Designing a nanobody against a DUF5615 family PIN-like protein

The target, a DUF5615 family PIN-like protein from Cyanophyceae: MVWQEVCAEKRFFITLDLDFSDVRRFPPGTHPGILLLRSRNRSRQAVLEILTRVVNEQSLTALKGCLVVADEIQTRIRRPLQNP

The starting nanobody, numbered sequentially along its chain: QVQLQESGGGLEQAGDSLRLSCAASGLTASIYLDGWFRQAPGKEREFVAYIDDDGSFTYYTNSVKGRFTISRDNAKNTVYLQMNSLKPEDTAVYYCARLDLPPISRFFALEEYWGQGTQVTVSS

The predicted pose of the binder on its target:
């Protein structure tokens, strides 16, 4: 499965596949970081506007391991659990 | 893999214009964004403008809208930042950056490349 190869490369990645919104299947902290773009408009411009907003608001280092769900209006971040 | 080199920085007076260039070389993804960022002394680096690979998408931070224009010349693999109506608050080191989006199956990876920076100083 390509998912395991993406995680092995430790690279932040971007998808429009809503299956990745399921935190039970893809828990934060178990992957390098996912940006899920929730845009019904799949035009290049609509996708790029969301992407640029997200990366301008957050550094990629700050988003490591997070599930980031973004649409045209808002960004929601699910972070890994932090246990001392 | 991607190398970016800025040029065109300098000392200007308020109200003047200046044009920055960013020459790109190396292999890149089929989808990418080029942008300009700036960092004033003692401040965090801030976004200025983005342009996509064919120039059809541009995006600006509010403080430069109407004054700065990002453009590209793909024959020269170069991105420009035209800075008009310069203000002392525009004083910063300006960095060129590229966000590559190489496809991996049904995903895109996100990779950042940065230039070395060019100083822009605007006196009143």
């Amino acid at each position: 499965m390509v998912w395991q190869e993406v995680c092995a490369e430790k690279r932040f990645f971007i998808t429009l596949d809503l299956d990745f919104s399921d935190v039970r299947r893809f828990p934060p902290g178990t992957h390098p970081g996912i940006l899920l773009l929730r845009s019904r408009n799949r035009s290049r411009q609509a996708v790029l506007e969301i992407l640029t907003r997200v990366v301008n608001e957050q550094s990629l280092t700050a988003l490591k391991g997070c599930l980031v769900v973004a649409d045209e209006i808002q960004t929601r971040i699910r972070r890994p659990l932090q246990n001392p | 893999q991607v190398q970016l080199q800025e040029s065109g920085g300098g000392l200007e007076q308020a109200g003047d214009s200046l044009r920055l260039s960013c020459a790109a070389s190396g292999l890149t993804a089929s989808i990418y964004l080029d942008g300009w960022f700036r960092q004033a002394p003692g401040k965090e680096r801030e976004f200025v403008a983005y342009i996509d690979d064919d120039g059809s998408f541009t995006y600006y931070t509010n403080s430069v809208k109407g004054r700065f224009t990002i453009s590209r010349d793909n024959a020269k693999n170069t991105v420009y930042l035209q800075m008009n109506s310069l203000k002392p608050e525009d004083t910063a080191v300006y960095y060129c950056a590229r966000l590559d989006l190489p496809p991996i199956s049904r995903f895109f990876a996100l990779e950042e490349y940065w230039g070395q920076g060019t100083q822009v100083t605007v006196s009143s």

All structures and binding effects described here are computed, and none has been measured.

Q: Give a verdict on the binder mutation S105G: tighter, looser, or the same predicted binding?

A: Tighter. In CDR3, S105 rests against target V2. Glycine gives up that contact, but binder L99 now reaches target V55 and binder I104 reaches target M1. A more flexible backbone may help the loop settle. This mutant becomes the current lead.

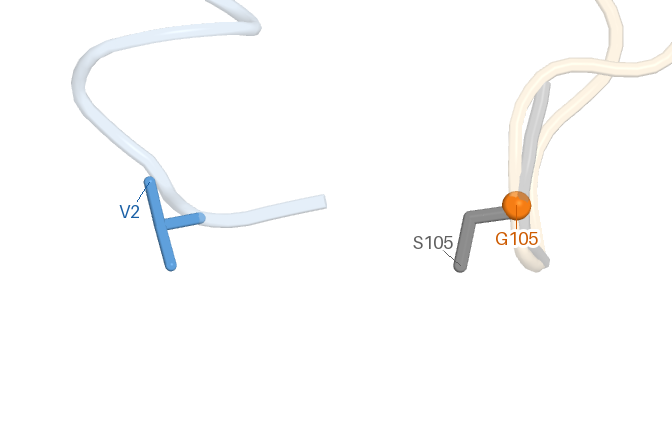
S105G near target V2, with the old side chain gray, the new one orange and target residues blue. Only one of the repeated predictions is pictured each time, with dashes for its possible hydrogen bonds; the text follows the consensus of the predictions, so the two can differ.

Q: Would L110F be expected to disrupt binding to the target?

A: Yes, predicted binding weakens. CDR3 L110 makes a backbone hydrogen bond with target F12 and packs against target F12, I14, L51 and L60. Phenylalanine keeps the bond but trades packing on F12 and L51 for V55, while binder L99 and E112 lose contacts. The ring may fit awkwardly in this setting. The current lead stands.

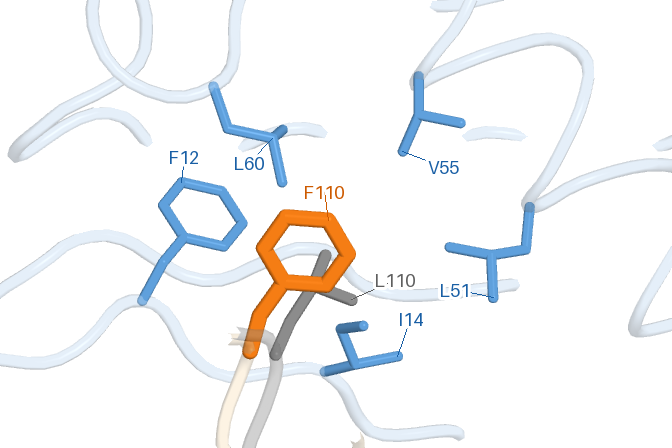
L110F with target F12, I14, L51, V55 and L60.

Q: Is D53E + L110F likely to strengthen binding?

A: Yes, the prediction improves. In CDR2, E53 keeps aspartate's salt bridge to target R44. This time F110 retains packing on target F12, and binder R106 gains a salt bridge to target D19. Since L110F alone did worse, D53E makes the difference, perhaps because its longer reach lets the binder shift. Both mutations enter the current lead.

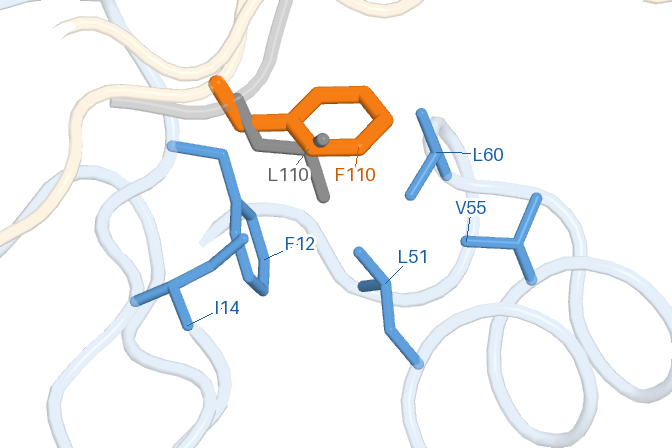
L110F with target F12, I14, L51, V55 and L60.

Q: Consider F108L. Does it raise, lower, or preserve predicted binding?

A: Lowers it. CDR3 F108 hydrogen-bonds to target I14 through its backbone. Leucine keeps that bond and adds packing on I14, but binder R106 loses its contacts with target T15, D19 and F20. The ring may help shape the loop. F108 stays.

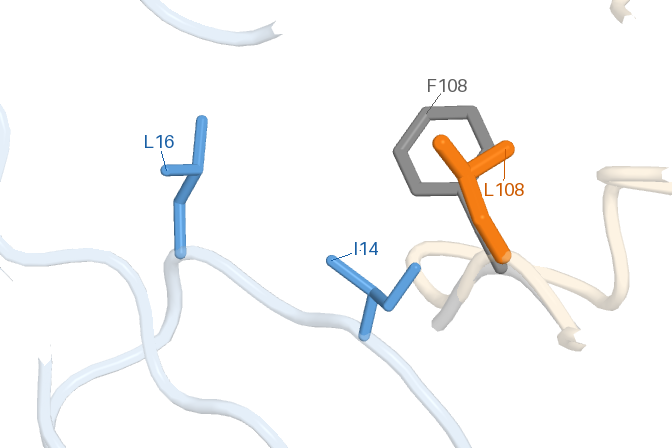
F108L with target I14 and L16.

Q: Does F57S weaken or strengthen the modelled association with the target?

A: Weakens it greatly. In CDR2, F57 lies across Q45, L48, E49 and T52 of a target helix. With serine, the binder has no reliable placement, probably because a small polar side chain cannot cover that surface. F57 stays.

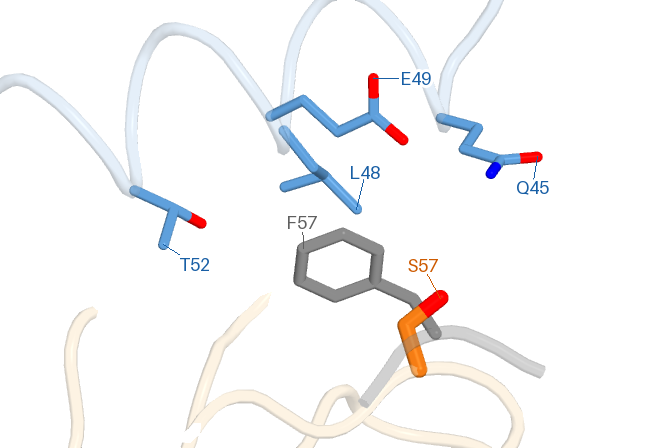
F57S with target Q45, L48, E49 and T52.

Q: Give a verdict on R106Y: tighter, looser, or the same predicted binding?

A: Much looser. CDR3 R106 forms salt bridges with target D17 and D19, packs against target F20 and has a backbone hydrogen bond to target T15. Tyrosine only grazes T15. This acidic patch appears to need a positive partner, and R106 stays.

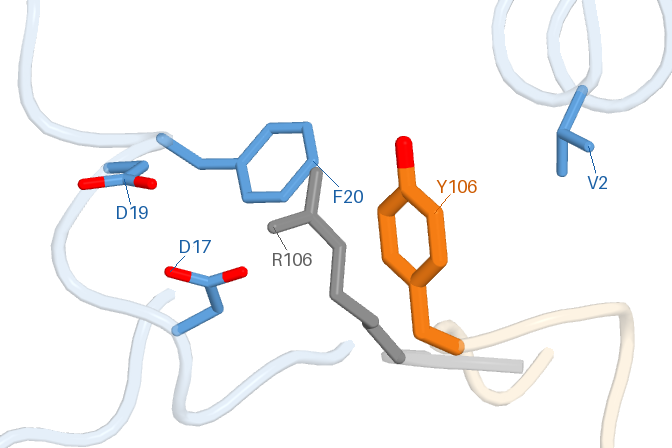
R106Y with target V2, D17, D19 and F20.

Q: Would L33G + I104V + F107H be expected to disrupt binding?

A: Yes, severely in the model. CDR1 L33 contacts target L48, CDR3 I104 contacts target M1, and CDR3 F107 nestles among target V6, F13, T15, F20 and I34. The mutant yields no trustworthy complex. Each mutation reduces nonpolar surface, but their effects cannot be separated. None is kept.

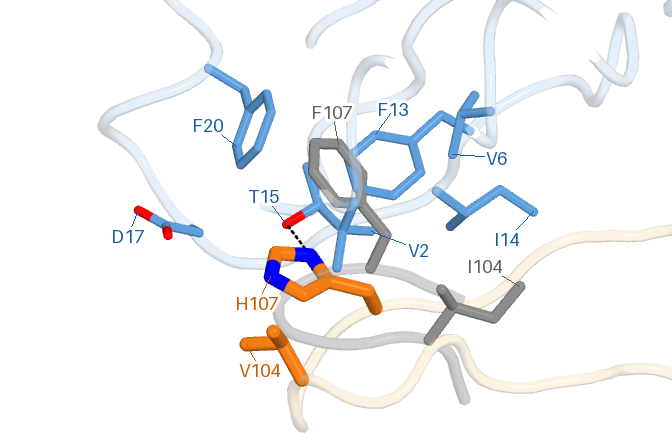
F107H and I104V with target residues including V6, F13, T15 and F20.

Q: Is P102E likely to strengthen binding?

A: Yes, by a large predicted margin. CDR3 P102 hardly reaches target R11, whereas glutamate forms a salt bridge with it. Binder E111 loses its own bridge to R11, so the gain may reflect a better-placed charge or a loop freed from proline's constraint. This becomes the current lead.

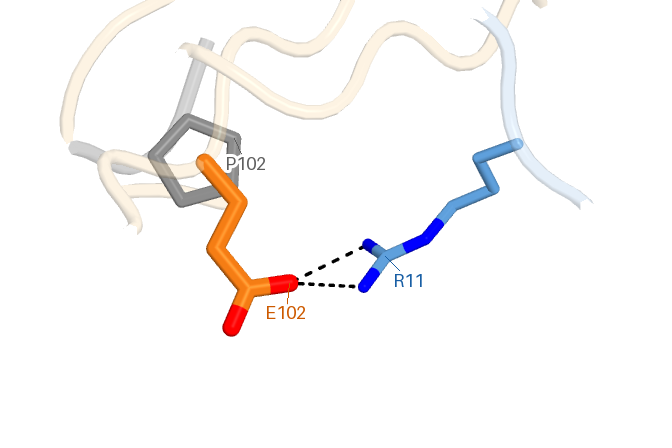
P102E with target R11.

Q: Consider F108M. Does it raise, lower, or preserve predicted binding?

A: Lowers it sharply. The backbone bond to target I14 survives, while binder Y50 loses packing on target N56 and binder F107 loses target I34. These changes hardly explain so large a drop, though they again suggest an indirect role for the ring. The current lead stands.

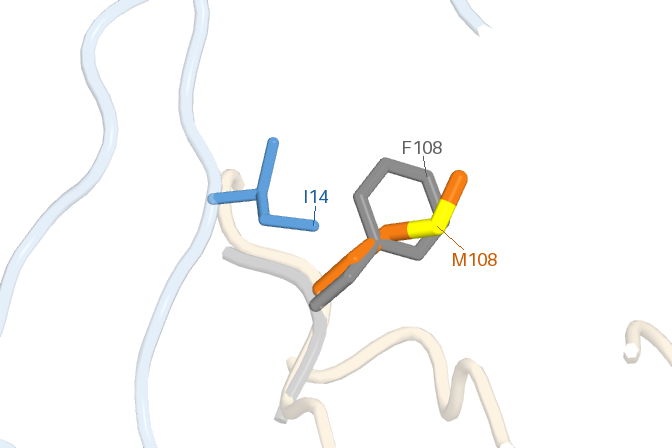
F108M with target I14.

Q: Does D52N + F57I + I104V weaken or strengthen the modelled association?

A: Weakens it greatly, leaving no dependable binding arrangement. In CDR2, asparagine removes the charge D52 pairs with target R44, and isoleucine replaces the ring covering the target helix. Valine shortens the side chain touching target M1. Any of these could contribute, and none is kept.

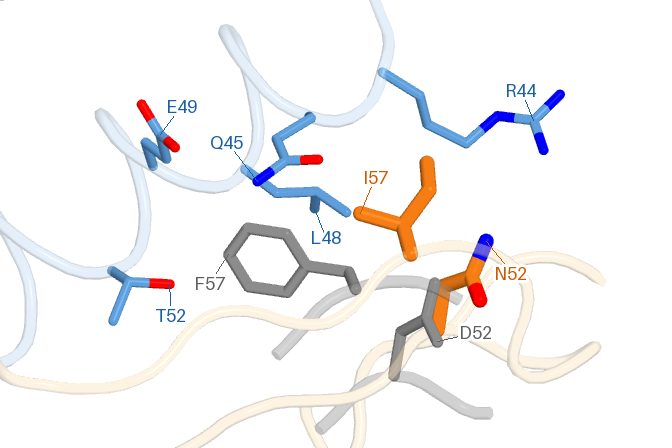
F57I and D52N with target R44, Q45, L48, E49 and T52.

Q: Give a verdict on L33I + Y50R: tighter, looser, or the same predicted binding?

A: Much looser. I33 keeps target L48 and adds L51. CDR2 Y50 packs against target T52 and N56 and hydrogen-bonds to N56, but arginine keeps only T52. Several CDR3 contacts also disappear. Losing the tyrosine is a plausible cause, though neither mutation is tested alone. Both are dropped.

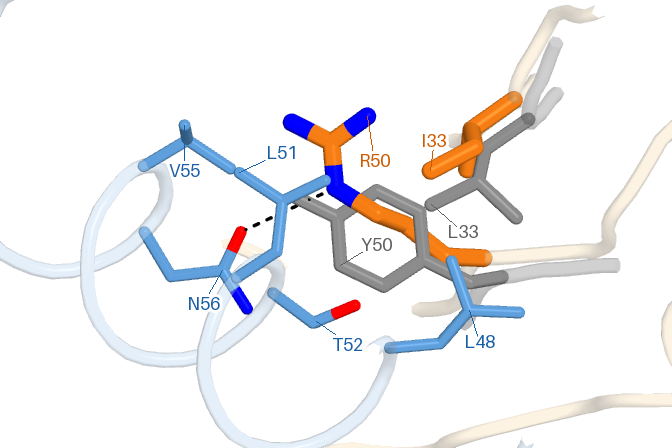
Y50R and L33I with target L48, L51, T52, V55 and N56.

Q: Would F107Y be expected to disrupt binding?

A: Yes, predicted binding falls steeply. Tyrosine gains a hydrogen bond to target D17 but loses phenylalanine's packing on target V6 and I34. Binder R106 also loses its bond to target T15. The hydroxyl may pull the ring out of a mostly nonpolar site. The current lead stands.

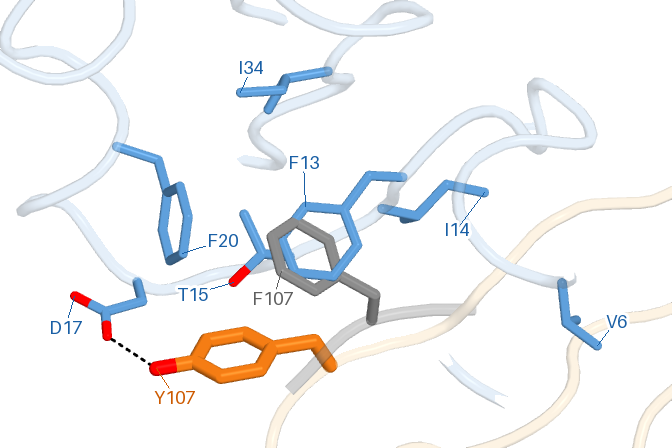
F107Y with target residues including V6, F13, D17, F20 and I34.

Q: Is L99S + F108I + F110S likely to strengthen binding?

A: No, it probably weakens it greatly. In CDR3, S99 loses a faint contact with target V55, and I108 adds packing on target I14. S110 sheds all packing on target F12, I14, V55 and L60. Both backbone bonds persist, so they seem insufficient by themselves, although no single mutation can be blamed. None is kept.

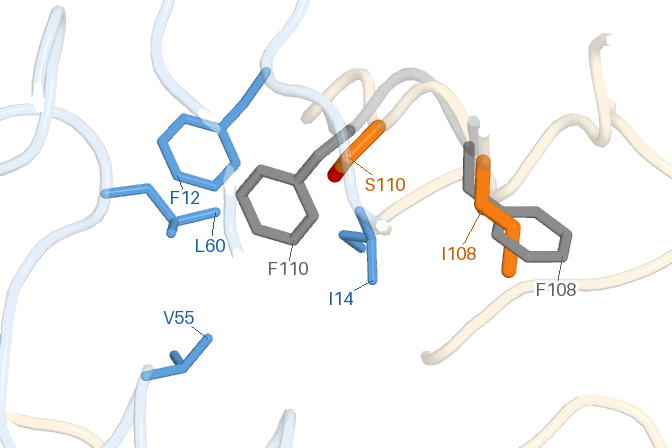
F110S and F108I with target F12, I14, V55 and L60.

Q: Consider I31Y + F107L + A109L. Does it raise, lower, or preserve predicted binding?

A: Raises it. In CDR1, Y31 brushes target R44, where isoleucine had no stable contact. L107 keeps target F13, T15 and F20 but loses V6 and I34. L109 picks up V6 while keeping alanine's contacts with target R11 and F13. The two leucines may share this surface well, but credit belongs to the set. All three enter the current lead.

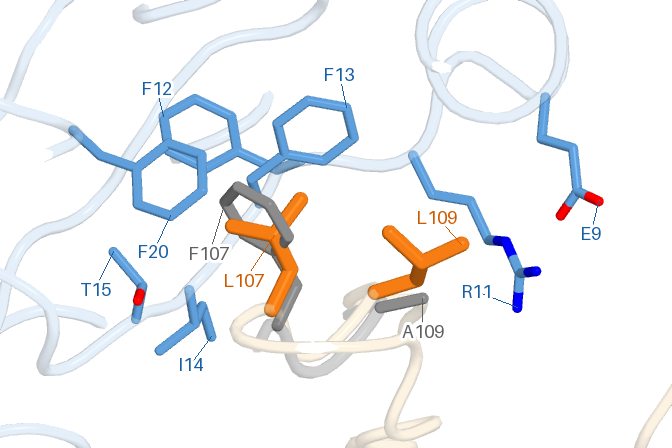
F107L and A109L with target residues including R11, F13, T15 and F20.

Q: Does Y31F + Y50L + E111R weaken or strengthen the modelled association?

A: Weakens it. F31 packs against target R44 and L48, but L50 loses tyrosine's hydrogen bond and packing with target N56. In CDR3, R111 puts a positive charge beside target R11, which glutamate had packed against. Repulsion and the lost bond may outweigh the new packing. The current lead stands.

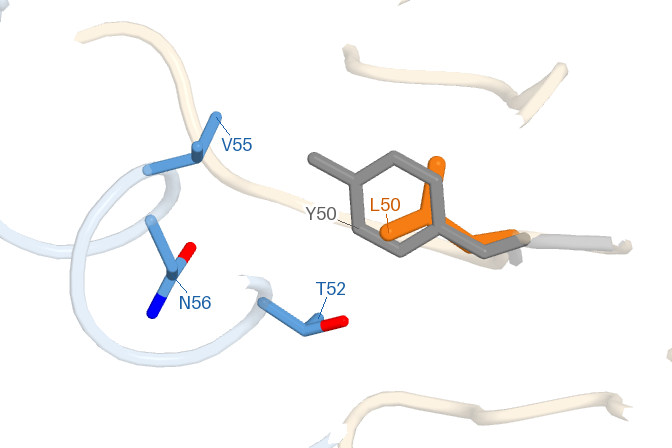
Y50L with target T52, V55 and N56.

Q: Give a verdict on L101Y: tighter, looser, or the same predicted binding?

A: Much looser. CDR3 L101 packs against target L51, whereas tyrosine leaves it and only skims target R44. Binder Y50 also loses target N56. The larger ring probably does not fit and shifts the binder. L101 stays.

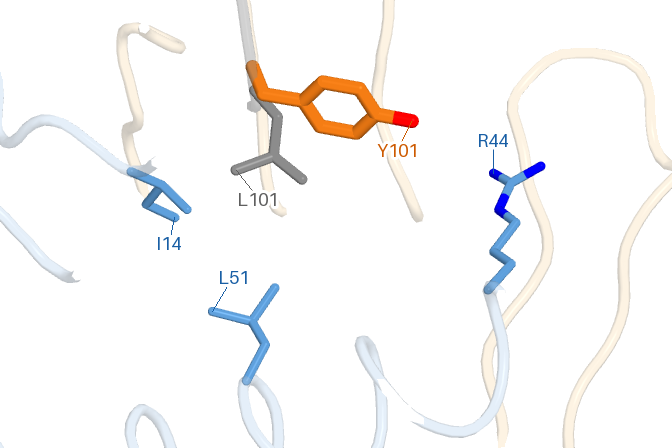
L101Y with target I14, R44 and L51.

The best design carries I31Y + D53E + P102E + S105G + F107L + A109L + L110F. It is predicted to bind far better than the start, with a confidently modelled interface.

Its sequence: QVQLQESGGGLEQAGDSLRLSCAASGLTASYYLDGWFRQAPGKEREFVAYIDEDGSFTYYTNSVKGRFTISRDNAKNTVYLQMNSLKPEDTAVYYCARLDLEPIGRLFLFEEYWGQGTQVTVSS

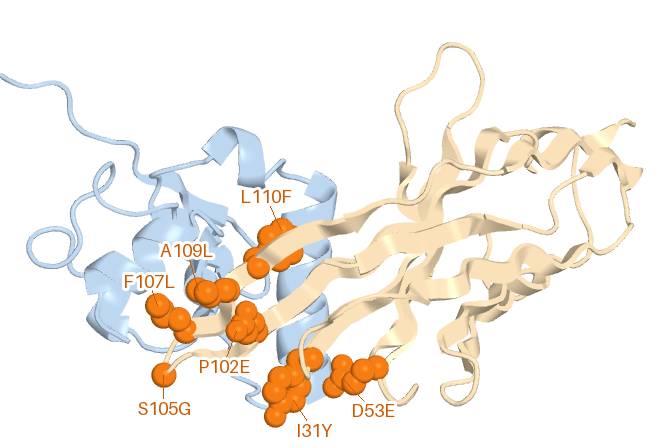
The final complex, with the target pale blue, the binder pale orange and changed side chains as orange spheres.

The predictions favor a CDR3 that pairs its backbone with the target strand at F12 and I14, supported by nonpolar side chains at binder positions 107, 109 and 110. They favor phenylalanine at binder 108, leucine at 101 and glycine at 105. Along the target helix, they favor binder F57 over L48 and its neighbours, and binder Y50 beside N56. Charges should complement the target: acids at binder 52 and 53 for R44, glutamate at 102 for R11, and arginine at 106 for D17 and D19.

The predictions argue against serine at binder 57, tyrosine at 101, 106 or 107, and replacing F108. With less certainty, because these mutations come in groups, they also discourage replacing binder Y50, putting a small polar residue at 110, or placing a positive charge near target R11.